Editing an antibody against an integrase DNA-binding domain

Our target is an integrase DNA-binding domain-containing protein from Acidobacteriaceae. The site we are looking at spans a patch of beta strands, the neighboring loops and a helix.

Here is the target sequence: MALTIEEIENAKPKDKKYKLADGGGLCLLIQPWGGKFWLWRYRFDGTEKNMTFGEYPLIGPKDARELHFAAKKLLASGINPMAERKAEAEAKQQEVKVLQREADNSFEKVARKWWAW

And here is the starting antibody Fv: VH: EVQLVESGGGLVQPGGSLRLSCAASGFSISNYPIHWVRQAPGKGLEWVAYIYAGTNAPYYADSVKGRFTISADTSKNTAYLQMNSLRAEDTAVYYCARENRDPFVVSDSLRYWGQGTLVTVSS VL: DIQMTQSPSSLSASVGDRVTITCRASQSNDDELAWYQQKPGKAPKLLIYSDTSLQSGVPSRFSGSRSGTDFTLTISSLQPEDFATYYCQQGDSYAPYTFGQGTKVEIK

The two are predicted to dock like this:
Amino acid sequence: MALTIEEIENAKPKDKKYKLADGGGLCLLIQPWGGKFWLWRYRFDGTEKNMTFGEYPLIGPKDARELHFAAKKLLASGINPMAERKAEAEAKQQEVKVLQREADNSFEKVARKWWAW
Amino acid sequence: EVQLVESGGGLVQPGGSLRLSCAASGFSISNYPIHWVRQAPGKGLEWVAYIYAGTNAPYYADSVKGRFTISADTSKNTAYLQMNSLRAEDTAVYYCARENRDPFVVSDSLRYWGQGTLVTVSS
Amino acid sequence: DIQMTQSPSSLSASVGDRVTITCRASQSNDDELAWYQQKPGKAPKLLIYSDTSLQSGVPSRFSGSRSGTDFTLTISSLQPEDFATYYCQQGDSYAPYTFGQGTKVEIK
């Protein structure tokens, strides 16, 4: 069963990190220090991969499930979702460099936690 | 530029106390766990403690529980390690470190390290 | 409780050699592993995190891999600047970090 907001909010840190399943291989990782991160473990080319969709609460469960579903569709099509996300991030960085030569750029309000830096 | 600078090391007798500081710049310690890792002369790395100042969540290695206290002062952007009841085996270089952040993976690895401060516990 | 056993404890190799360092976890777990390089008198430097991810600025001759409880750091063609001690580390095994004992690499 998918996690409710109440379940997410009531998940307290423990001495070791632990995970709460949300379904379809998506889980919420609870760090001992209190951070909560959306994780998805998948296999590609015989190797296990571990991908984050961002930190709760900036990335809520609805957003995490949408990102997870999109990533699963890529995987089902034979595309490594991590590689695709890296390629998108690289394209965004190149676009930002071009725009910074011309004007102020509101994109730095960056809406998605898993691209945050 | 992310930087961490340790201070407060020195010579102390067994049973004594010492307080180490880890001054951070280029980021807020409210947003990242800060770790202490020590290395005895000629020996390997040993994790000591971490604190996340955002929730004031300290954690300790078994070897130092009850003797060491980690704390943070967010207004000074500084973490502290209070070391009490010091023993000869606590002699080491003490490093502070900040966790890595990667937009594609969650990682507990330590990306940024200070230069270290030497603590010598000797009669 | 999980122990990390790193091997070998030391090795000597020539420039250009392929060098392999192994860490073994005492039990299966799903924690990811990091590799650090430390030169004498310096703080450790992160090389590899999340088993296989190369840290920015680290030469591509360094790579990491995992097979079950065995984790491997490989230097494909050893260079003089790779003289150092190497440590593996898992995050949540015990309290919540465990370092391997270290592998000293000496260049002949």
């Amino acid at each position: 069963m998918a996690l409710t907001i109440e379940e997410i909010e009531n998940a307290k840190p423990k001495d070791k990190k632990y995970k709460l399943a949300d379904g379809g291989g998506l889980c919420l990782l609870i760090q001992p220090w209190g951070g909560k991160f959306w994780l998805w473990r998948y296999r590609f080319d015989g190797t296990e991969k571990n991908m984050t969709f961002g930190e709760y609460p900036l990335i809520g469960p609805k957003d995490a499930r949408e990102l997870h579903f999109a990533a699963k569709k890529l995987l089902a099509s034979g595309i490594n979702p991590m590689a695709e996300r890296k390629a998108e991030a690289e394209a965004k960085q190149q676009e930002v460099k071009v725009l910074q030569r011309e004007a102020d750029n509101s994109f730095e309000k960056v809406a998605r936690k898993w691209w945050a830096w | 530029e992310v930087q961490l600078v340790e201070s407060g090391g020195g010579l102390v007798q067994p049973g004594g106390s010492l307080r180490l500081s880890c001054a951070a710049s280029g980021f807020s310690i409210s947003n990242y766990p800060i770790h202490w890792v020590r290395q005895a002369p000629g020996k390997g790395l040993e994790w000591v403690a971490y604190i996340y100042a955002g929730t004031n969540a300290p954690y300790y290695a078994d070897s130092v529980k009850g003797r060491f206290t980690i704390s943070a002062d967010t207004s000074k952007n500084t973490a502290y390690l209070q070391m009490n009841s010091l023993r000869a085996e606590d002699t080491a270089v003490y490093y502070c470190a900040r966790e890595n952040r990667d937009p594609f993976v969650v990682s507990d690895s330590l990306r940024y390290w200070g230069q270290g401060t030497l603590v010598t516990v000797s009669s | 409780d999980i122990q990390m056993t790193q091997s070998p404890s030391s090795l000597s190799a020539s420039v250009g050699d392929r060098v392999t360092i192994t860490c073994r976890a005492s039990q299966s777990n799903d924690d990811e592993l990091a590799w650090y390089q430390q030169k004498p008198g310096k703080a450790p430097k992160l090389l590899i995190y999340s088993d296989t991810s190369l840290q920015s600025g680290v030469p591509s001759r360094f790579s990491g891999s995992r097979s079950g409880t065995d984790f491997t750091l490989t230097i494909s063609s050893l260079q003089p600047e790779d003289f150092a001690t190497y440590y593996c580390q898992q995050g949540d095994s015990y309290a919540p970090y465990t370092f391997g004992q270290g592998t000293k690499v000496e260049i002949k």

Antibody residues carry H: or L: for the heavy or light chain, and target residues have no prefix. Numbering runs sequentially along each chain rather than following an antibody scheme. Every structure and binding outcome here is computed, with no measurement behind it. We compare each mutant with the reference, the best design up to that point.

We begin with H:Y52W, H:D102M and H:F104Y. H:Tyr52 rests against Trp33, and H:Asp102 grazes Trp117. H:Phe104, in CDR-H3, shares a backbone hydrogen bond with Thr52 and leans on the helix at Met82, Arg85 and Lys86. These mutations severely compromise predicted affinity. The mutant cannot be placed reliably, so crowding by the larger rings is only a guess.

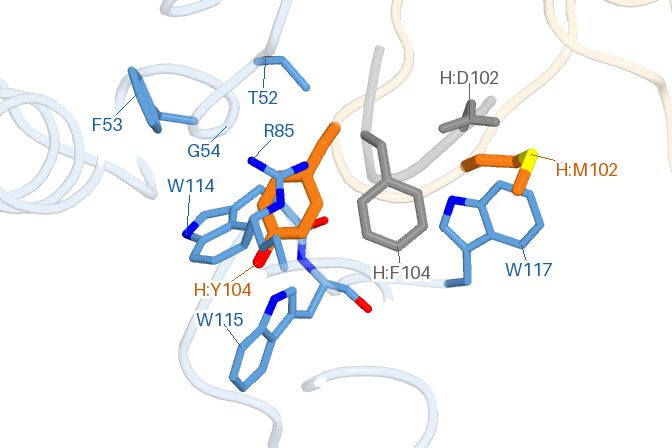
H:F104Y and H:D102M are overlaid on the earlier pose near Thr52, Arg85 and Trp117, with old side chains gray, new ones orange and target residues blue. Each close-up shows one of several predicted models, with close polar atoms joined by dashes; the description keeps to bonds found in a majority of the models.

Next come H:P103F and H:F104I. H:Pro103 touches Trp117 and hydrogen-bonds through its backbone to Arg85, while H:Phe104 lies against the helix. Predicted binding after these edits is stronger. Both backbone bonds survive, H:Phe103 spreads across Arg85, Lys86 and Ala89, and H:Ile104 stays against Arg85 and Lys86. Shifting the ring along the loop may cover the helix better, although the edits share the credit. This becomes the reference.

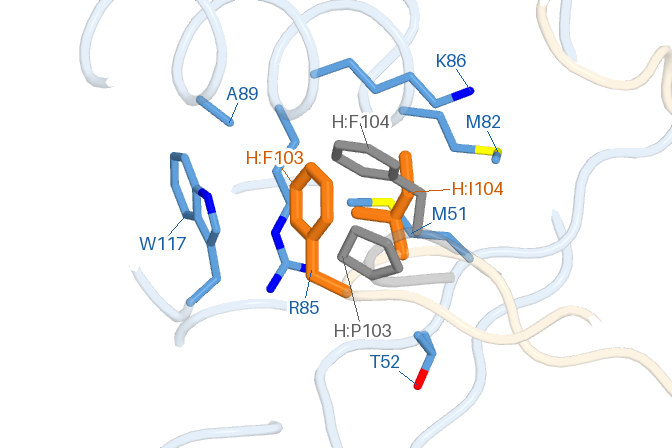
H:P103F and H:F104I are shown with Thr52, Met82, Arg85, Lys86 and Ala89.

Consider H:R101G, H:F103N and L:S50M. H:Arg101 lies against Phe37, H:Phe103 covers the helix, and L:Ser50 only brushes Asn50. Modelled affinity is sharply lowered. There is no trustworthy structure to inspect, but stripping large side chains from CDR-H3 plausibly removes its support, and glycine may loosen it.

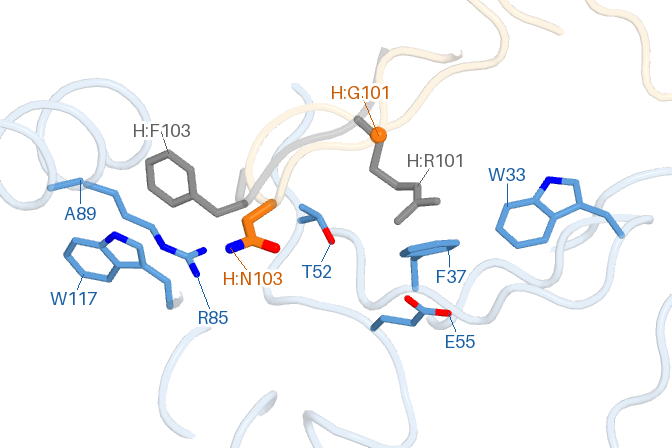
H:R101G and H:F103N are overlaid on the earlier pose near Phe37, Arg85 and Ala89.

Now take H:D102H, H:V106Y and L:T52N. H:Asp102 grazes Thr52, H:Val106 sits on the strands at Phe37, Leu39 and Thr52, and L:Thr52 hydrogen-bonds to the Glu48 backbone. The calculation suggests essentially unchanged binding. H:His102 and L:Asn52 behave like their predecessors, while H:Tyr106 reaches Leu29 and hydrogen-bonds to Gln31. But it leaves Thr52, and H:Phe103 slips off the side chains of Arg85 and Lys86, so gains and losses may cancel. We keep the reference.

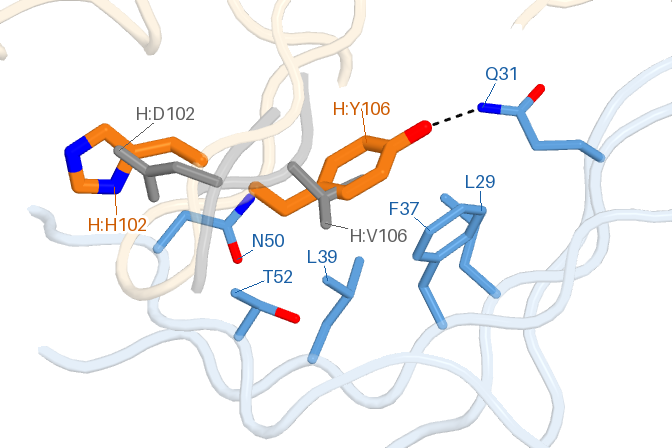
H:V106Y and H:D102H are shown with Leu29, Gln31, Phe37, Leu39 and Thr52.

Our next mutant combines H:V106M, L:D31W and L:S93D. H:Val106 sits on the strands, L:Asp31 skims Lys17, and L:Ser93 touches Lys16. It is predicted to underperform the reference badly. Yet H:Met106 adds Leu29 and Gln31, L:Trp31 meets Lys17, Lys19 and Leu29, and L:Asp93 gains a backbone bond to Lys16. H:Phe103 loses Lys86, but the contacts do not explain so large a drop.

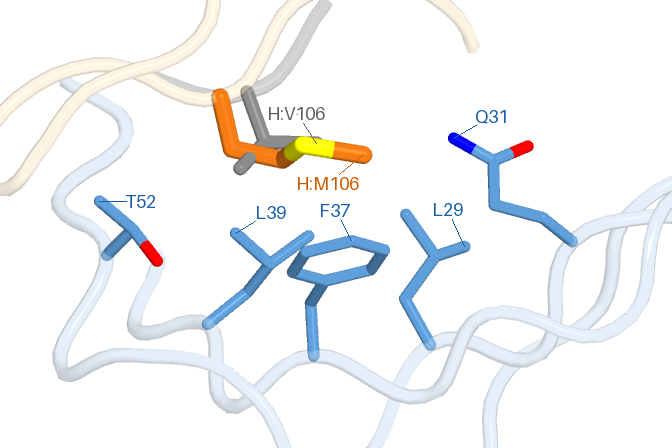
H:V106M is shown with Leu29, Gln31, Phe37, Leu39 and Thr52.

We turn to H:N100L, L:S53N and L:Y94N. H:Asn100 has no lasting target contact, L:Ser53 just reaches Glu48, and L:Tyr94 rests on Lys16. These mutations boost predicted affinity. L:Asn53 hydrogen-bonds to the Glu48 backbone, L:Asn94 makes a backbone-to-backbone bond with Asp15, and L:Asp92 gains a salt bridge to Lys16. H:Leu100 stays off the target. Better polar pairing at the rim may be responsible, and we carry all three edits forward.

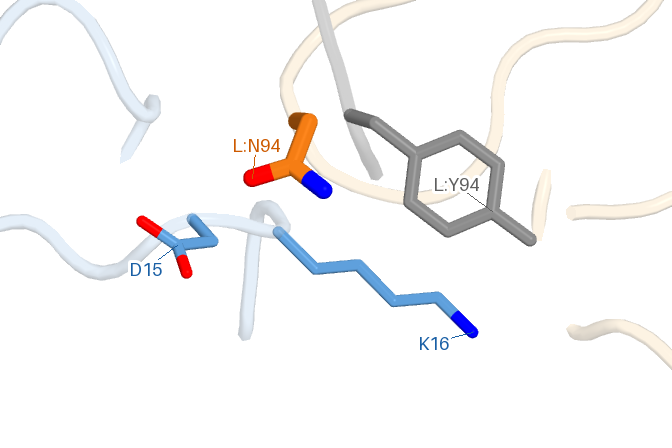
L:Y94N is shown with Asp15 and Lys16.

Then come H:R101I, H:V105I and L:D92G. H:Arg101 touches Phe37, H:Val105 brushes Thr52 and Met82, and L:Asp92 pairs with Lys16. Predicted binding after these edits is about the same. H:Ile101 contacts both Trp33 and Phe37, while H:Ile105 remains peripheral. Glycine gives up the Lys16 salt bridge, although L:Glu32 gains one to Lys17. This looks like an even trade, and the reference stays.

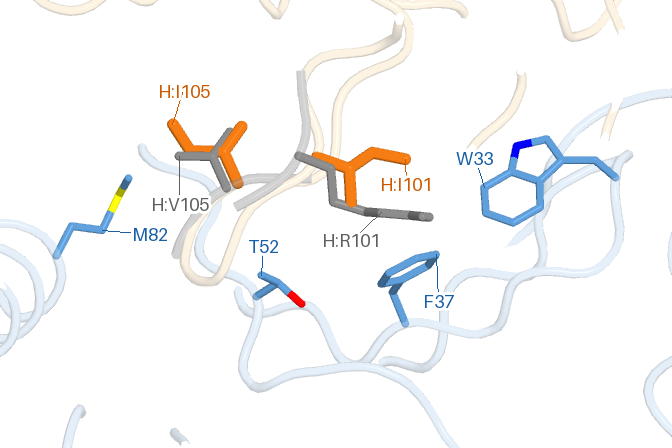
H:R101I and H:V105I are shown with Trp33, Phe37, Thr52 and Met82.

Consider H:P58A together with H:R101I and L:D92G. H:Pro58, in CDR-H2, makes no regular target contact, and the other two positions again start against Phe37 and Lys16. Modelled affinity is raised. H:Ile101 again spans Trp33 and Phe37, a natural setting for a branched hydrocarbon, and L:Glu32 pairs with Lys17. Now H:Thr55 also bonds to the Trp33 backbone, and H:Ala57 contacts that residue. Removing proline may let CDR-H2 settle, though this mutant also differs from the previous one in keeping H:Val105. It becomes the reference.

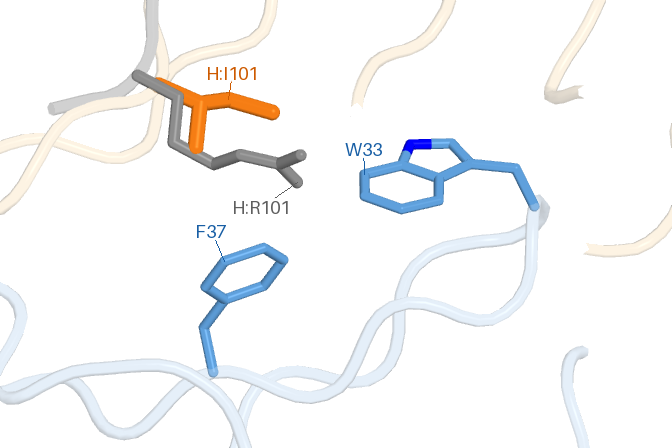
H:R101I is shown with Trp33 and Phe37.

Next are H:P33S, H:Y50I and H:I104T. H:Pro33 and H:Tyr50 both flank Trp33, while H:Ile104 contacts Met82, Arg85 and Lys86. The calculation suggests far poorer binding, and we discard the mutant. H:Ser33 and H:Ile50 fall away from Trp33, as does H:Ala57. H:Thr104 keeps the backbone bond to Thr52 but loses Met82. The likely cost is uncovering nonpolar surface, especially the tryptophan.

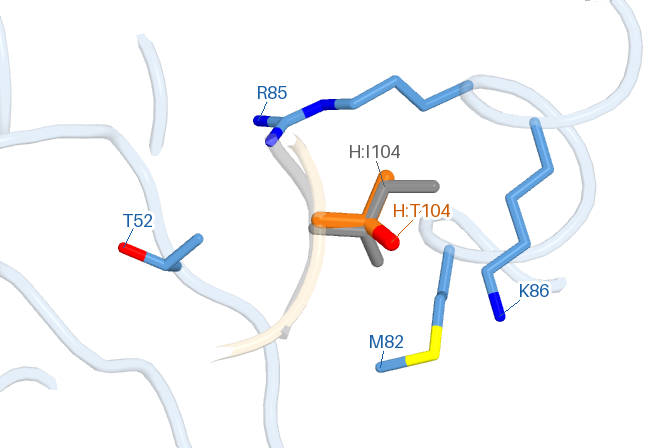
H:I104T is shown with Thr52, Met82, Arg85 and Lys86.

Now we try H:Y50K, H:Y59L and L:T52V. H:Tyr50 lies against Trp33, H:Tyr59 hydrogen-bonds to the Pro32 backbone, and L:Thr52 by now only grazes Glu48. This binder is predicted to fall far short of the reference. H:Lys50 scarcely reaches Trp33, H:Leu59 loses hold of the target, and L:Val52 changes little. Broad aromatic rings probably support this target loop better than either replacement.

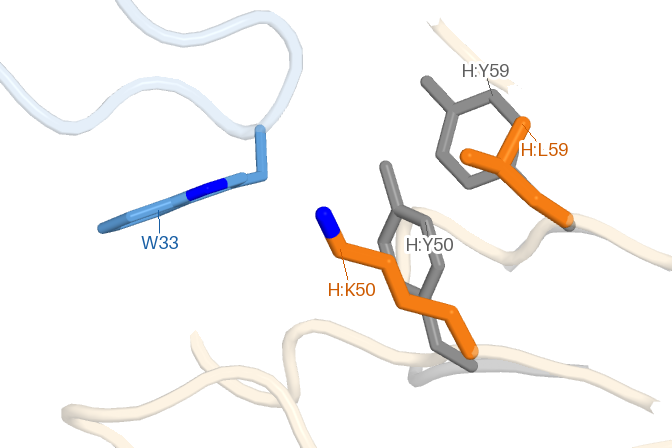
H:Y50K and H:Y59L are shown near Trp33, with the old binder laid onto the new pose.

Take H:P33L, H:E99D and H:F103P. H:Pro33 contacts Trp33, H:Glu99 brushes it, and H:Phe103 covers the helix. These mutations greatly compromise predicted affinity. H:Leu33 still touches Trp33, but H:Asp99 and H:Ile101 no longer do. H:Pro103 retains only its backbone bond to Arg85. Weakening the fit at both helix and tryptophan may explain the loss.

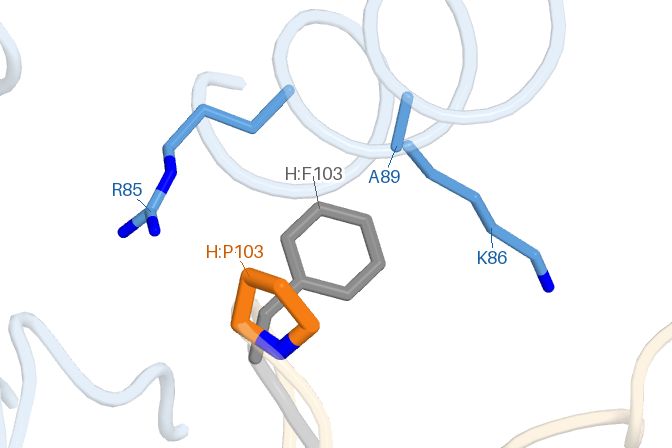
H:F103P is shown with Arg85, Lys86 and Ala89.

We move to H:F103E, H:I104F and H:V105I. H:Phe103 and H:Ile104 share the helix, with H:Val105 lightly touching Thr52 and Met82. Predicted binding after these edits is weaker. H:Phe104 extends to Ala89 and H:Ile105 stays marginal, while H:Glu103 keeps just the backbone bond, forming no salt bridge to Arg85 or Lys86. It seems that covering their hydrocarbon stems matters more than offering an opposite charge.

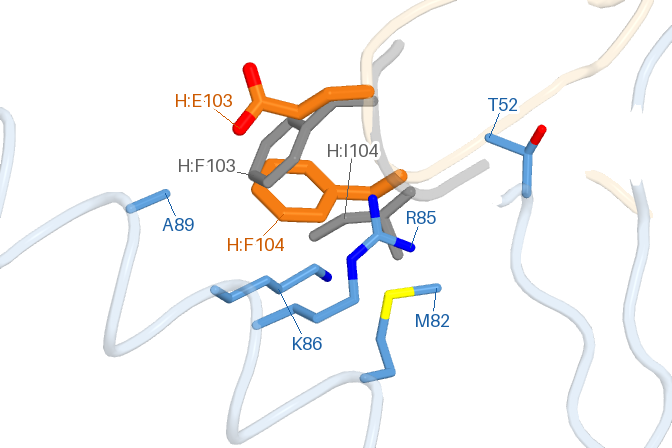
H:F103E and H:I104F are shown with Thr52, Met82, Arg85, Lys86 and Ala89.

Consider H:I101N, H:D102Q and H:I104H. H:Ile101 spans Trp33 and Phe37, H:Asp102 grazes Thr52, and H:Ile104 lies against the helix. Modelled affinity is steeply lowered. No dependable binding geometry emerges, but polar groups replacing the isoleucines may suit these nonpolar contacts poorly.

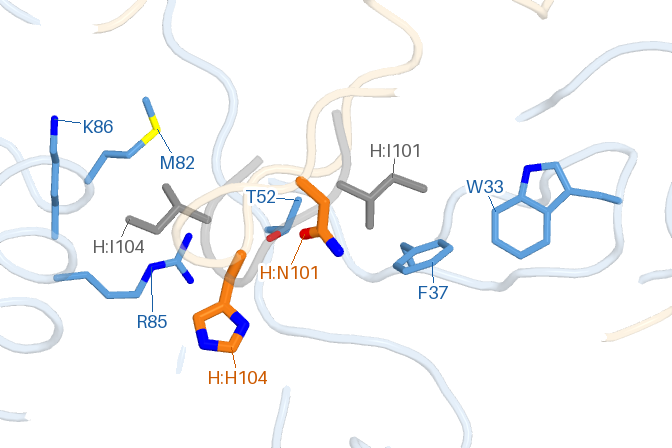
H:I101N and H:I104H are shown with Trp33, Phe37, Thr52, Met82, Arg85 and Lys86.

Now take H:Y59F, H:E99P and H:F103H. H:Tyr59 bonds to the Pro32 backbone, H:Glu99 skims Trp33, and H:Phe103 covers the helix. The calculation suggests roughly unchanged binding, so the reference stays. H:Phe59 trades the hydrogen bond for ring contact with Pro32, and H:Pro99 has no lasting contact. H:His103 keeps the backbone bond and still lies against Arg85 and Ala89. Retaining a flat ring may be enough at H:59 and H:103.

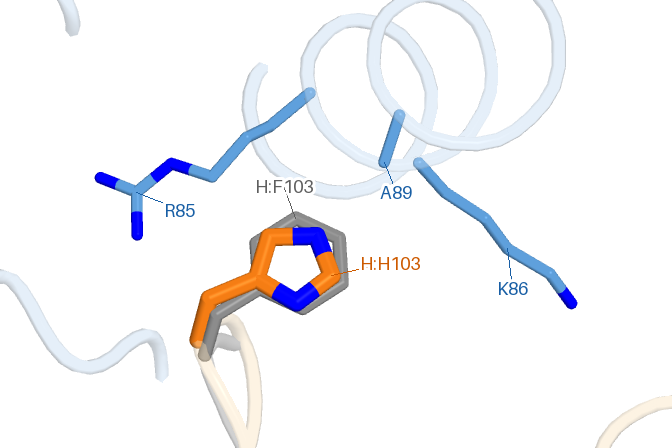
H:F103H is shown with Arg85, Lys86 and Ala89.

Our best design therefore carries H:P58A, H:N100L, H:R101I, H:P103F, H:F104I, L:S53N, L:D92G and L:Y94N. It is predicted to bind far better than the starting antibody, with a confidently modelled interface, although the rim bonds from L:Asn53 and L:Asn94 are no longer evident.

Here is its sequence: VH: EVQLVESGGGLVQPGGSLRLSCAASGFSISNYPIHWVRQAPGKGLEWVAYIYAGTNAAYYADSVKGRFTISADTSKNTAYLQMNSLRAEDTAVYYCARELIDFIVVSDSLRYWGQGTLVTVSS VL: DIQMTQSPSSLSASVGDRVTITCRASQSNDDELAWYQQKPGKAPKLLIYSDTNLQSGVPSRFSGSRSGTDFTLTISSLQPEDFATYYCQQGGSNAPYTFGQGTKVEIK

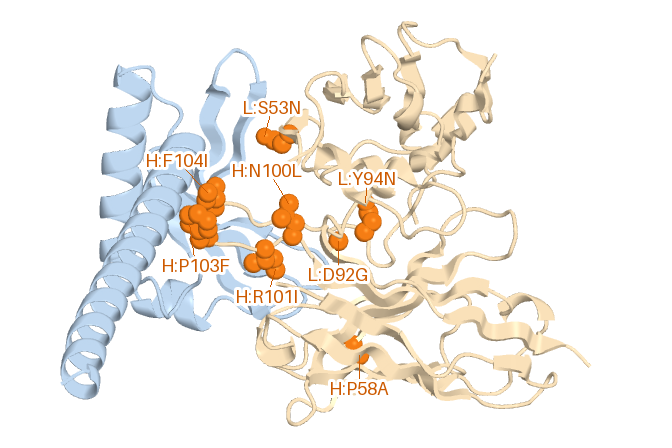
The final complex is shown with the target pale blue, the binder pale orange and the side chains that differ from the start as orange spheres.

So what does this target want? Remembering that these edits always came in groups, the predictions favor enclosing Trp33 with H:Pro33, H:Tyr50, H:Tyr52 and H:Ala57, with H:Thr55 bonding to its backbone and an aromatic ring at H:59 beside Pro32. They favor a nonpolar branch at H:101 against Trp33 and Phe37, and find no advantage in going beyond valine at H:106. Along the helix, they favor a ring at H:103 and isoleucine at H:104, preserving the backbone bonds to Arg85 and Thr52. Acidic H:Asp108 and L:Glu32 complement Lys17.

The predictions argue against opening the enclosure around Trp33, removing the ring at H:103, or putting polar side chains at H:104 and small ones at H:101. Nor do they reward bulk simply because it touches more of the target.